# An antibody Fv against a Capnocytophaga fimbrial protein

A tyrosine on a β-strand, followed directly by two phenylalanines, marked the site where this antibody Fv met a fimbrial protein from Capnocytophaga. All structures and binding outcomes here were predicted, and none was measured.

Target sequence: MTKGLLNRIRITNDTVFNFFEDTKGEGAAGISIYNDGQTTLIIDDGTNEEIAPGQYFFVENDIPIINTSFRIRFKKEVGKANNAIMSYIVPIKQAT

Starting Fv: VH: EVQLLESGGGLVQPGGSLRLSCAASGITFDDYDILYWVRQAPGKGLEWIGSIHGGVVINTYYADSAKGRFTISRDNSKNTLYLQMNSLRAEDTAVYYCARGSIFFSPYFALWGQGTLVTVSS VL: DIQMTQSPSSLSASVGDRVTITCQASESVSYNLLAWYQQKPGKAPKLLIYRAKNLESGVPSRFSGSGSGTDFTLTISSLQPEDFATYYCQQFNQKRDNEITFGGGTKVEIK

The two are predicted to dock like this:
């Protein structure tokens, strides 16, 4: 059983996440991003997946731990809010 | 104890209107909730009616059966979710549940109310 | 919109049996945004499984979810007396105005 510390971050501008540094080398799991704003969010990881307001991005498939970085961008529009919530878990190492 | 409690159900004639309320206790509705209305006709399965998202933008989503007739609203200061139902029909007879989920990780119905019965009959 | 076909519509089983319930979507369910609920007569549904395979807090470990894409399964490894209920799957469709669709339900009865 994996235990971990839940982290939640509000994002309001283009941001680069370095999970190796931000988790002190442990990495992140269960990464999700919810677009809580009025503009399109772009996951700038080479795919440029677009996430509309009210929709989610999840780290797909069987990637258990993310220990690298990726960039989030917004398609900025005058008068519209850029806003997203990222959630992730930092695993706690357990004796076996 | 964390609870959702629906009220406002009852008997109404076809063409009539009814307003349902869903009050929360033990928790406070906030910008990170997604609130839902789901109904269940007697002896039938579950049917999603609509959703209202919190946050910077308040988005509402409706099933086709509800569009144009039902309106979902919320008042976080009163910790209450509402369903305004207009132009009611016999097929709207059901138990109406409110439900709460969170935008964190996934949009699922983690907390449900007890339900309130709406009967549309002449 | 996505059609959800849940099978079987009912089944009879004994305490201790392994029970398998399936849910098939007419289109691929993005991010496996599929949930399973248990409902007992006169009660509101209770969340069991979210995002296809994740067990909700407080749900016994005899419940498990599996599948991806269009085909999803709820399994009860050893049926208990309190598990006689109706089970529903539910999908969330980001491509169609965040539409939510339930399966038709599976009634699990005492044999």
């Amino acid at each position: 059983m994996t235990k971990g510390l839940l982290n939640r971050i509000r994002i309001t501008n283009d941001t680069v996440f370095n999970f190796f540094e931000d988790t002190k080398g442990e990495g992140a799991a269960g990464i999700s991003i919810y677009n809580d704003g009025q503009t399109t969010l772009i996951i700038d990881d080479g795919t440029n997946e677009e996430i509309a307001p009210g929709q989610y991005f999840f780290v797909e498939n069987d990637i258990p731990i993310i220990n690298t970085s990726f960039r989030i961008r917004f398609k900025k529009e005058v008068g519209k809010a850029n806003n997203a919530i990222m959630s992730y878990i930092v695993p706690i190492k357990q004796a076996t | 104890e964390v609870q959702l409690l629906e009220s406002g159900g009852g008997l109404v004639q076809p063409g009539g209107s009814l307003r349902l309320s869903c009050a929360a206790s033990g928790i406070t509705f906030d910008d990170y909730d997604i609130l839902y209305w789901v109904r269940q006709a007697p002896g039938k399965g579950l049917e999603w009616i609509g959703s209202i998202h919190g946050g910077v933008v308040i988005n509402t989503y409706y099933a086709d059966s509800a569009k144009g007739r039902f309106t979902i609203s919320r008042d976080n200061s009163k910790n209450t979710l509402y369903l305004q139902m207009n132009s009611l029909r016999a097929e709207d007879t059901a138990v109406y549940y409110c439900a709460r989920g969170s935008i964190f990780f996934s949009p699922y119905f983690a907390l449900w109310g007890q339900g309130t019965l709406v009967t549309v009959s002449s | 919109d996505i059609q959800m076909t849940q099978s079987p519509s009912s089944l009879s089983a004994s305490v201790g049996d392994r029970v398998t319930i399936t849910c098939q979507a007419s289109e691929s369910v993005s991010y496996n945004l599929l949930a399973w609920y248990q409902q007992k007569p006169g009660k509101a549904p209770k969340l069991l499984i979210y995002r296809a395979k994740n067990l909700e807090s407080g749900v016994p470990s005899r419940f498990s979810g599996s599948g991806s894409g269009t085909d999803f399964t709820l399994t009860i490894s050893s049926l208990q007396p309190e598990d006689f209920a109706t089970y529903y799957c539910q999908q969330f469709n980001q491509k169609r105005d965040n539409e939510i669709t339930f399966g038709g339900g599976t009634k699990v009865e005492i044999k």

Numbering is sequential along each chain. Binder residues carry HC (heavy chain) or LC (light chain), and all others belong to the target.

That tyrosine, Tyr56, contacted both chains. The light chain also covered Phe57 and Phe58, while CDR-H3 reached Leu6, Arg8 and Ile85.

## Around Phe58 and Ile85

In trial 1, the predicted effect of LC leucine 33 to glutamate was weaker binding than the starting design, the first reference. This CDR-L1 leucine had rested against Phe58, and the variant could not be placed reliably. A carboxylate was probably a poor partner for the nonpolar ring.

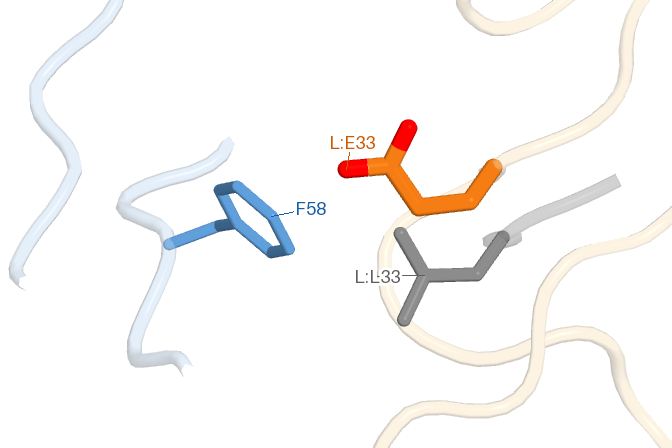
LC leucine 33 to glutamate near Phe58, with the old side chain gray, the new one orange and the target blue. These views use one predicted model apiece and draw its polar contacts as dashes; the description keeps to bonds found in a majority of the models.

With HC tyrosine 32 to phenylalanine, in trial 2, predicted affinity stayed about level with the reference. Either ring lay against Ile85 from CDR-H1, suggesting that the hydroxyl added little in this pose. The mutation was not kept.

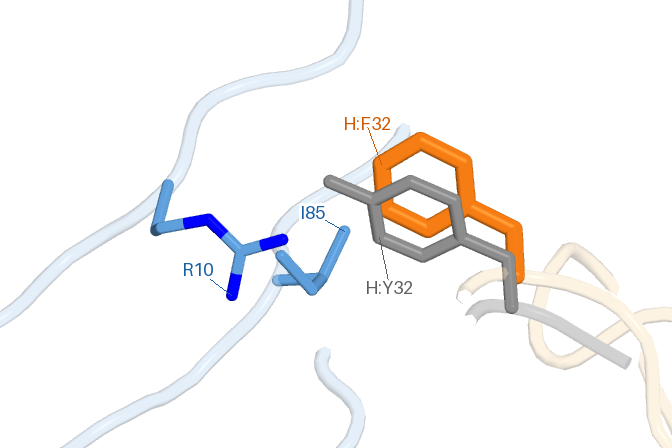
HC tyrosine 32 to phenylalanine, near Arg10 and Ile85.

## The loops surrounding Tyr56

Trial 3 combined HC glycine 54 to arginine, HC serine 102 to tyrosine, HC isoleucine 103 to leucine and LC tyrosine 31 to glycine. Put simply, the Fv was predicted to stick far less tightly. LC Tyr31 had hydrogen-bonded to Glu49 and covered Phe57 and Phe58, which glycine could hardly replace. With four mutations and no dependable pose, however, the cause stayed open.

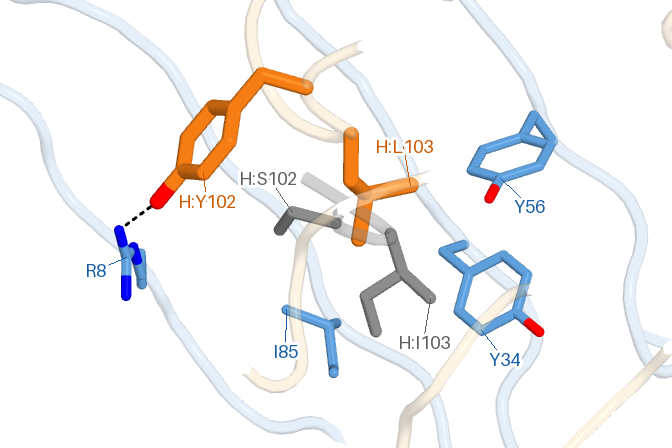
HC isoleucine 103 to leucine and HC serine 102 to tyrosine, with Arg8, Tyr34, Tyr56 and Ile85.

As for trial 4, with HC isoleucine 103 to tyrosine, HC phenylalanine 104 to alanine, HC proline 107 to tyrosine and LC arginine 51 to tryptophan, the Fv was modelled as binding worse. The three CDR-H3 residues had touched Arg8, Tyr34, Tyr56 and Ile85, while LC Arg51 had met Phe58. Their replacements may have fitted poorly, but the pose was too uncertain to tell.

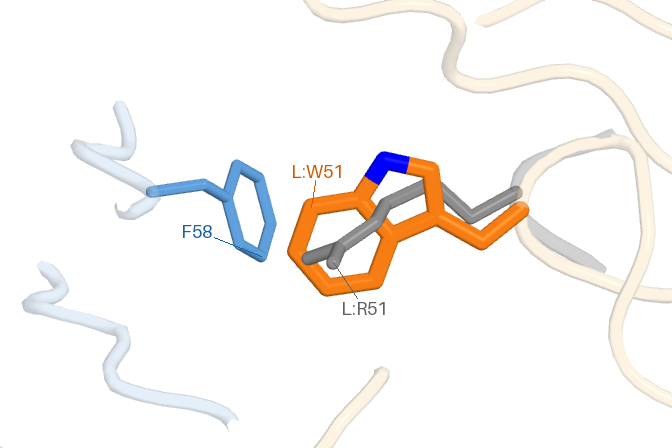
LC arginine 51 to tryptophan near Phe58, with the variant laid onto the earlier pose.

Trial 5 brought HC valine 57 to asparagine, HC isoleucine 103 to phenylalanine, LC lysine 53 to arginine and LC glutamine 94 to leucine. The computed grip loosened greatly. HC Val57 had touched Gln38, HC Ile103 had lain against Tyr34 and Ile85, and LC Gln94 had hydrogen-bonded to Gln55 and the Tyr56 backbone. LC Lys53 had no lasting partner. No trustworthy pose emerged to show which change mattered.

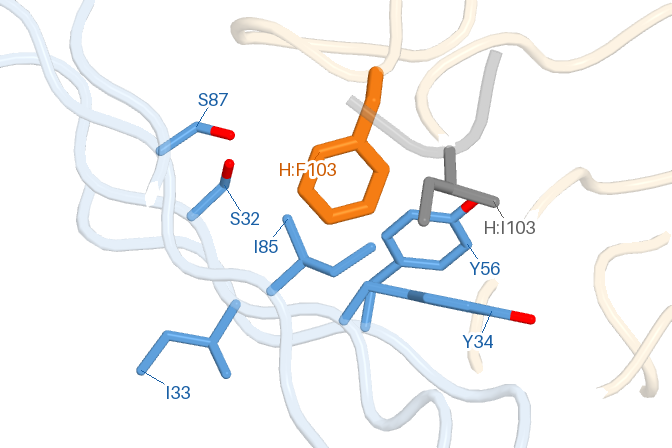
HC isoleucine 103 to phenylalanine, with Ser32, Tyr34, Tyr56, Ile85 and Ser87.

In trial 6, the predicted effect of HC serine 106 to tyrosine, judged against the reference, was neutral. The serine had only grazed Tyr56 and Phe58. The new ring settled on Phe58, but HC Ile103 lost its contacts with Tyr34, Tyr56 and Ile85, perhaps cancelling the gain. Serine was retained.

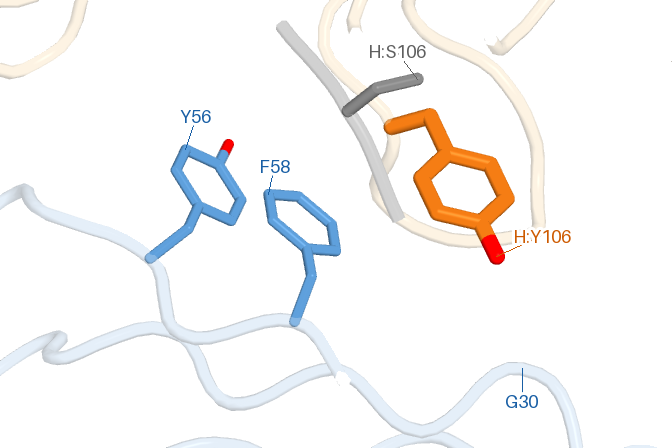
HC serine 106 to tyrosine, near Gly30, Tyr56 and Phe58.

## The flank from Ile85 to Tyr34

In trial 7, the predicted effect of HC tyrosine 32 to glutamate was stronger binding, and this variant became the reference. The contacts did not explain the gain: glutamate gave up Ile85 without finding a steady partner, and LC Gln94 stopped packing against Tyr56. Long-range attraction to Arg8 and Arg10 was one possibility.

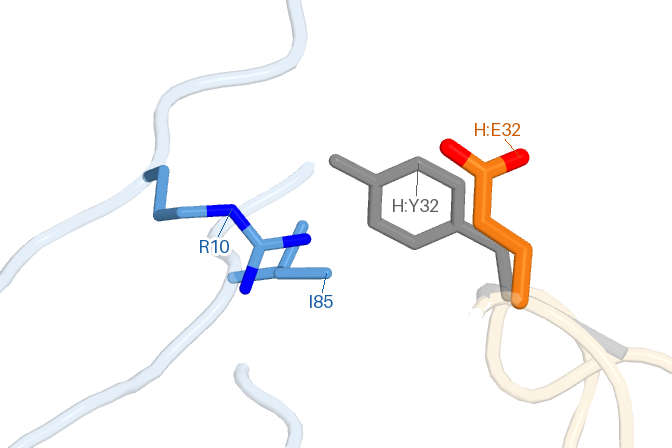
HC tyrosine 32 to glutamate, near Arg10 and Ile85.

Trial 8 joined HC histidine 53 to phenylalanine, HC glycine 55 to arginine, HC valine 56 to alanine and LC tyrosine 31 to methionine. The variant's predicted affinity sank far below the reference, and its placement was uncertain. Phenylalanine and methionine lacked the groups that had hydrogen-bonded to Tyr34 and Glu49, and alanine shortened a side chain touching Asn83. Any of these could have contributed.

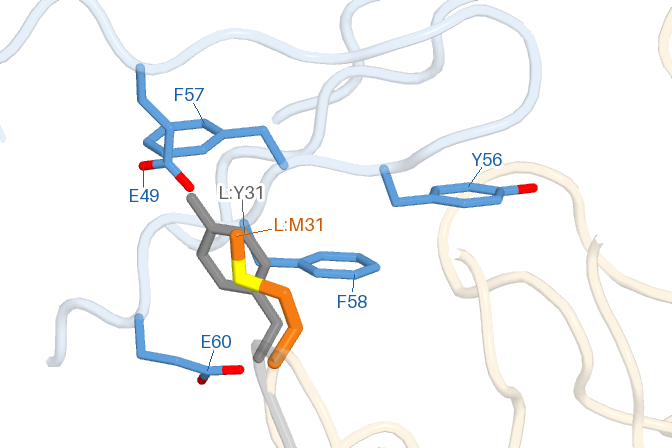
LC tyrosine 31 to methionine, with Glu49, Tyr56, Phe57, Phe58 and Glu60.

Trial 9 comprised HC isoleucine 34 to tyrosine, HC valine 57 to glycine, HC isoleucine 103 to leucine and LC glutamine 94 to tyrosine. In short, the Fv was expected to stick much less tightly. The original residues had bordered Tyr34, Gln38, Gln55 and Tyr56. Two added rings might have crowded Tyr56, though no reliable pose supported that reading.

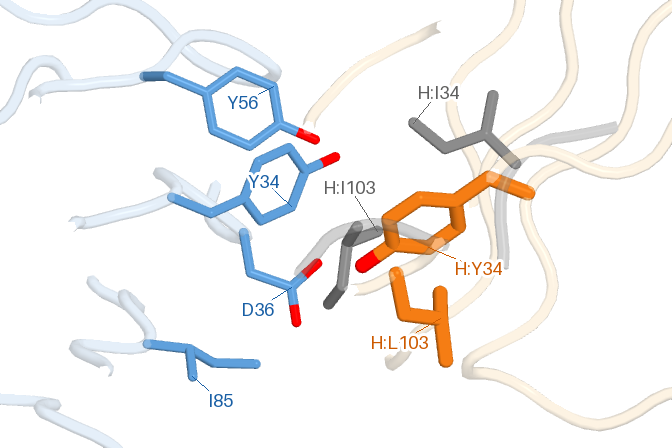
HC isoleucine 103 to leucine and HC isoleucine 34 to tyrosine, laid onto the earlier pose beside Tyr34, Asp36, Tyr56 and Ile85.

## The rings of CDR-H3 and CDR-L1

As for HC phenylalanine 104 to leucine, in trial 10, the Fv ended up with worse predicted binding. The ring had spanned Arg8 and Ile85, whereas the smaller leucine reached only Arg8, and HC Val56 lost Asn83. A new salt bridge from HC Glu32 to Arg8 apparently did not compensate in this pose.

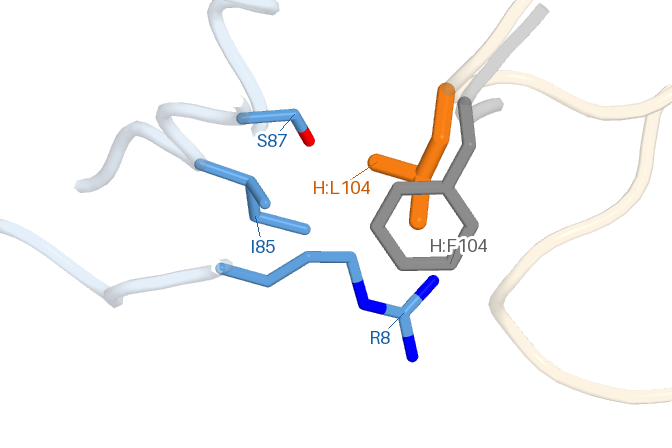
HC phenylalanine 104 to leucine, near Arg8, Ile85 and Ser87.

With HC proline 107 to serine, in trial 11, the modelled grip loosened. Proline had sat against Tyr56, while serine held no stable contact, although LC Gln94 regained its packing there. Proline rings pair well with aromatic faces and stiffen loops, and either property may have mattered.

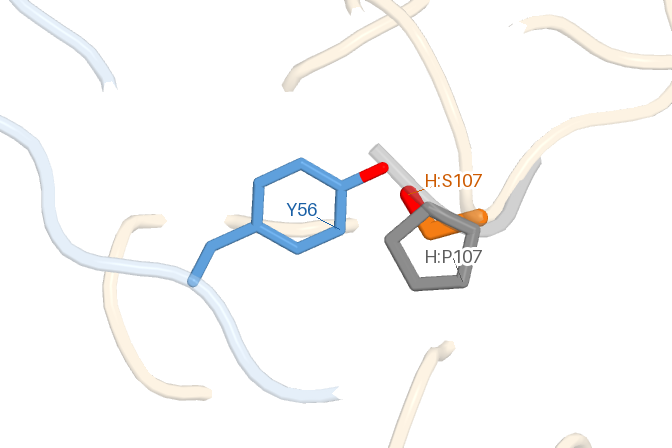
HC proline 107 to serine, beside Tyr56.

In trial 12, the computed effect of LC tyrosine 31 to asparagine was a reduction in binding. Asparagine kept Phe58 but lost Phe57 and the hydrogen bond to Glu49. Elsewhere, HC Asp31 paired with Arg10 and LC Gln94 leaned on Tyr56. Tyrosine's broad ring and far-reaching hydroxyl seemed worth more than those gains.

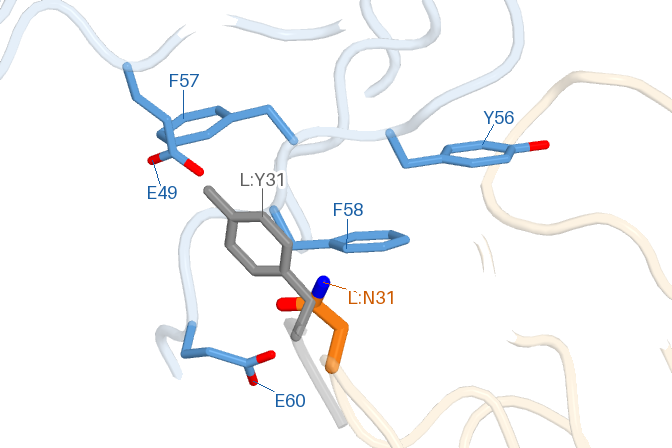
LC tyrosine 31 to asparagine, with Glu49, Tyr56, Phe57, Phe58 and Glu60.

## From the Gly37 loop to the Arg8 strand

Trial 13 combined HC asparagine 59 to arginine, HC phenylalanine 104 to leucine, LC glutamine 94 to threonine and LC arginine 96 to lysine. The predicted effect was stronger binding, and all four entered the reference.

The pose shifted. Where asparagine had scarcely reached the target, the longer HC Arg59 hydrogen-bonded to the Gly37 backbone and lay across Pro53 and Gly54. HC residue 104 exchanged Arg8 and Ile85 for Leu6, Ser87 and a backbone hydrogen bond to Ser32. LC Thr94 left Gln55 but kept the bond to the Tyr56 backbone, and LC residue 96 remained unengaged.

HC Glu32 gained Arg8 and Ile85, and HC Ile34 gained Tyr56, while CDR-H2 released Tyr34, Gln38 and Asn83. No single mutation could be credited. Since HC Leu104 alone had been unfavorable, its value apparently depended on its companions.

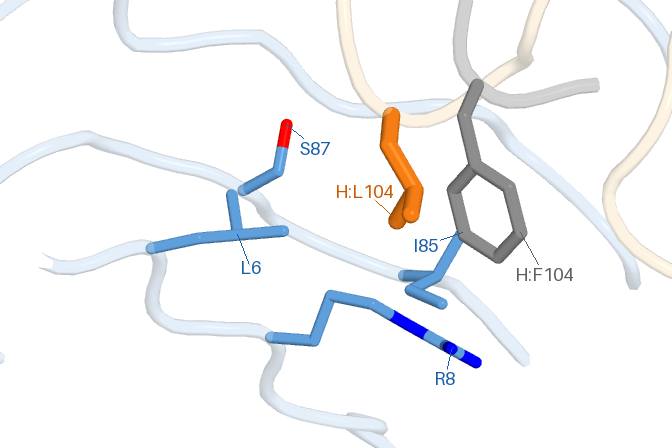
HC phenylalanine 104 to leucine, with Leu6, Arg8, Ile85 and Ser87.

With HC glutamate 32 to tyrosine, in trial 14, predicted affinity rose above the reference, and the reversion was carried forward. Glutamate had formed salt bridges with Arg8 and Arg10. Tyrosine instead hydrogen-bonded to Arg10 and Asp36 and nestled against Tyr34, Asp36 and Ile85. The shifted pose seemingly offered it more than the original, where it had met only Ile85.

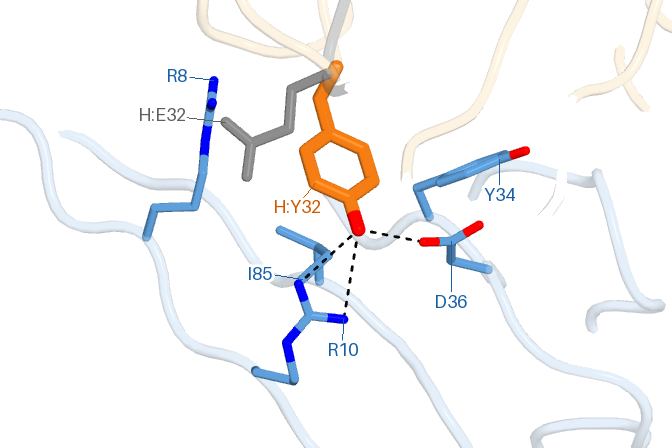
HC glutamate 32 to tyrosine, with Arg8, Arg10, Tyr34, Asp36 and Ile85.

Put simply, HC isoleucine 103 to leucine, in trial 15, was predicted to leave the Fv sticking much as before. Both isomers touched Leu6 and hydrogen-bonded through their backbone to Arg8, so branching seemed unimportant here. Isoleucine stayed.

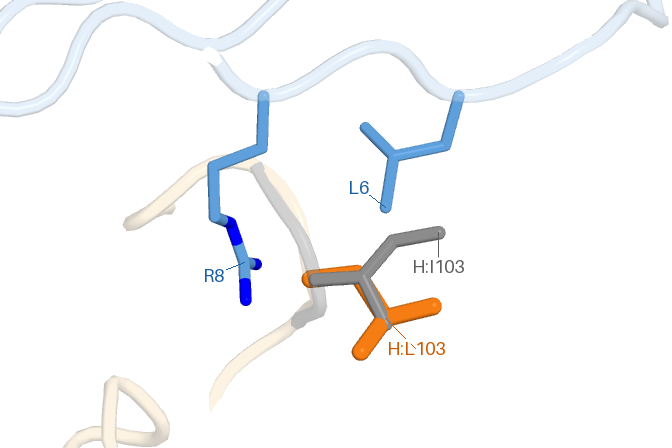
HC isoleucine 103 to leucine, beside Leu6 and Arg8.

As for trial 16, with HC tyrosine 32 to aspartate, HC arginine 59 to histidine, HC isoleucine 103 to leucine and LC leucine 33 to tyrosine, modelled binding ended up far worse. Aspartate traded the tyrosine's network for a salt bridge to Arg8, and histidine kept Pro53 and Gly54 but lost Gly37. HC Leu103 disengaged and HC Leu104 left Ser87 and Tyr88, while LC Tyr33 still met Phe58. The losses plausibly added up, but their shares could not be separated.

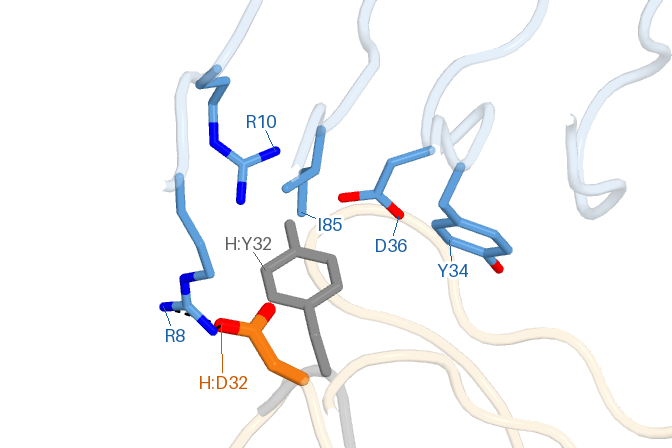
HC tyrosine 32 to aspartate, with Arg8, Arg10, Tyr34, Asp36 and Ile85.

## The whole interface

The best design came from trial 14. It was predicted to bind far better than the start, with moderate confidence in its interface, and differed by HC Arg59, HC Leu104, LC Thr94 and LC Lys96.

Final Fv: VH: EVQLLESGGGLVQPGGSLRLSCAASGITFDDYDILYWVRQAPGKGLEWIGSIHGGVVIRTYYADSAKGRFTISRDNSKNTLYLQMNSLRAEDTAVYYCARGSILFSPYFALWGQGTLVTVSS VL: DIQMTQSPSSLSASVGDRVTITCQASESVSYNLLAWYQQKPGKAPKLLIYRAKNLESGVPSRFSGSGSGTDFTLTISSLQPEDFATYYCQQFNTKKDNEITFGGGTKVEIK

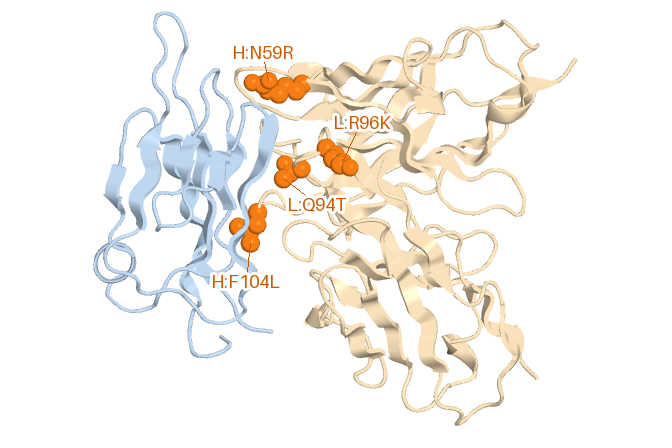
The final complex, with the target pale blue, the binder pale orange and side chains that differ from the start as orange spheres.

The predictions favored enclosing the target's aromatic strand. Tyrosine at LC 31 linked Glu49 with Phe57 and Phe58, while nonpolar LC Leu33 and HC Pro107 covered Phe58. HC Ile34, HC His53, HC Phe105, LC Phe92 and LC Thr94 surrounded Tyr56.

In the final pose, they also favored tyrosine at HC 32, bridging Arg10 and Asp36, and accepted either isoleucine or leucine at HC 103. A long hydrogen-bond donor at HC 59, leucine at HC 104 and threonine at LC 94 were supported only as part of a set.

They argued against a negative charge at LC 33, smaller side chains at LC 31, serine at HC 107 and shrinking HC Phe104 on its own. An added salt bridge did not reliably repay lost packing, and the preferred residue at a position could change when the pose moved.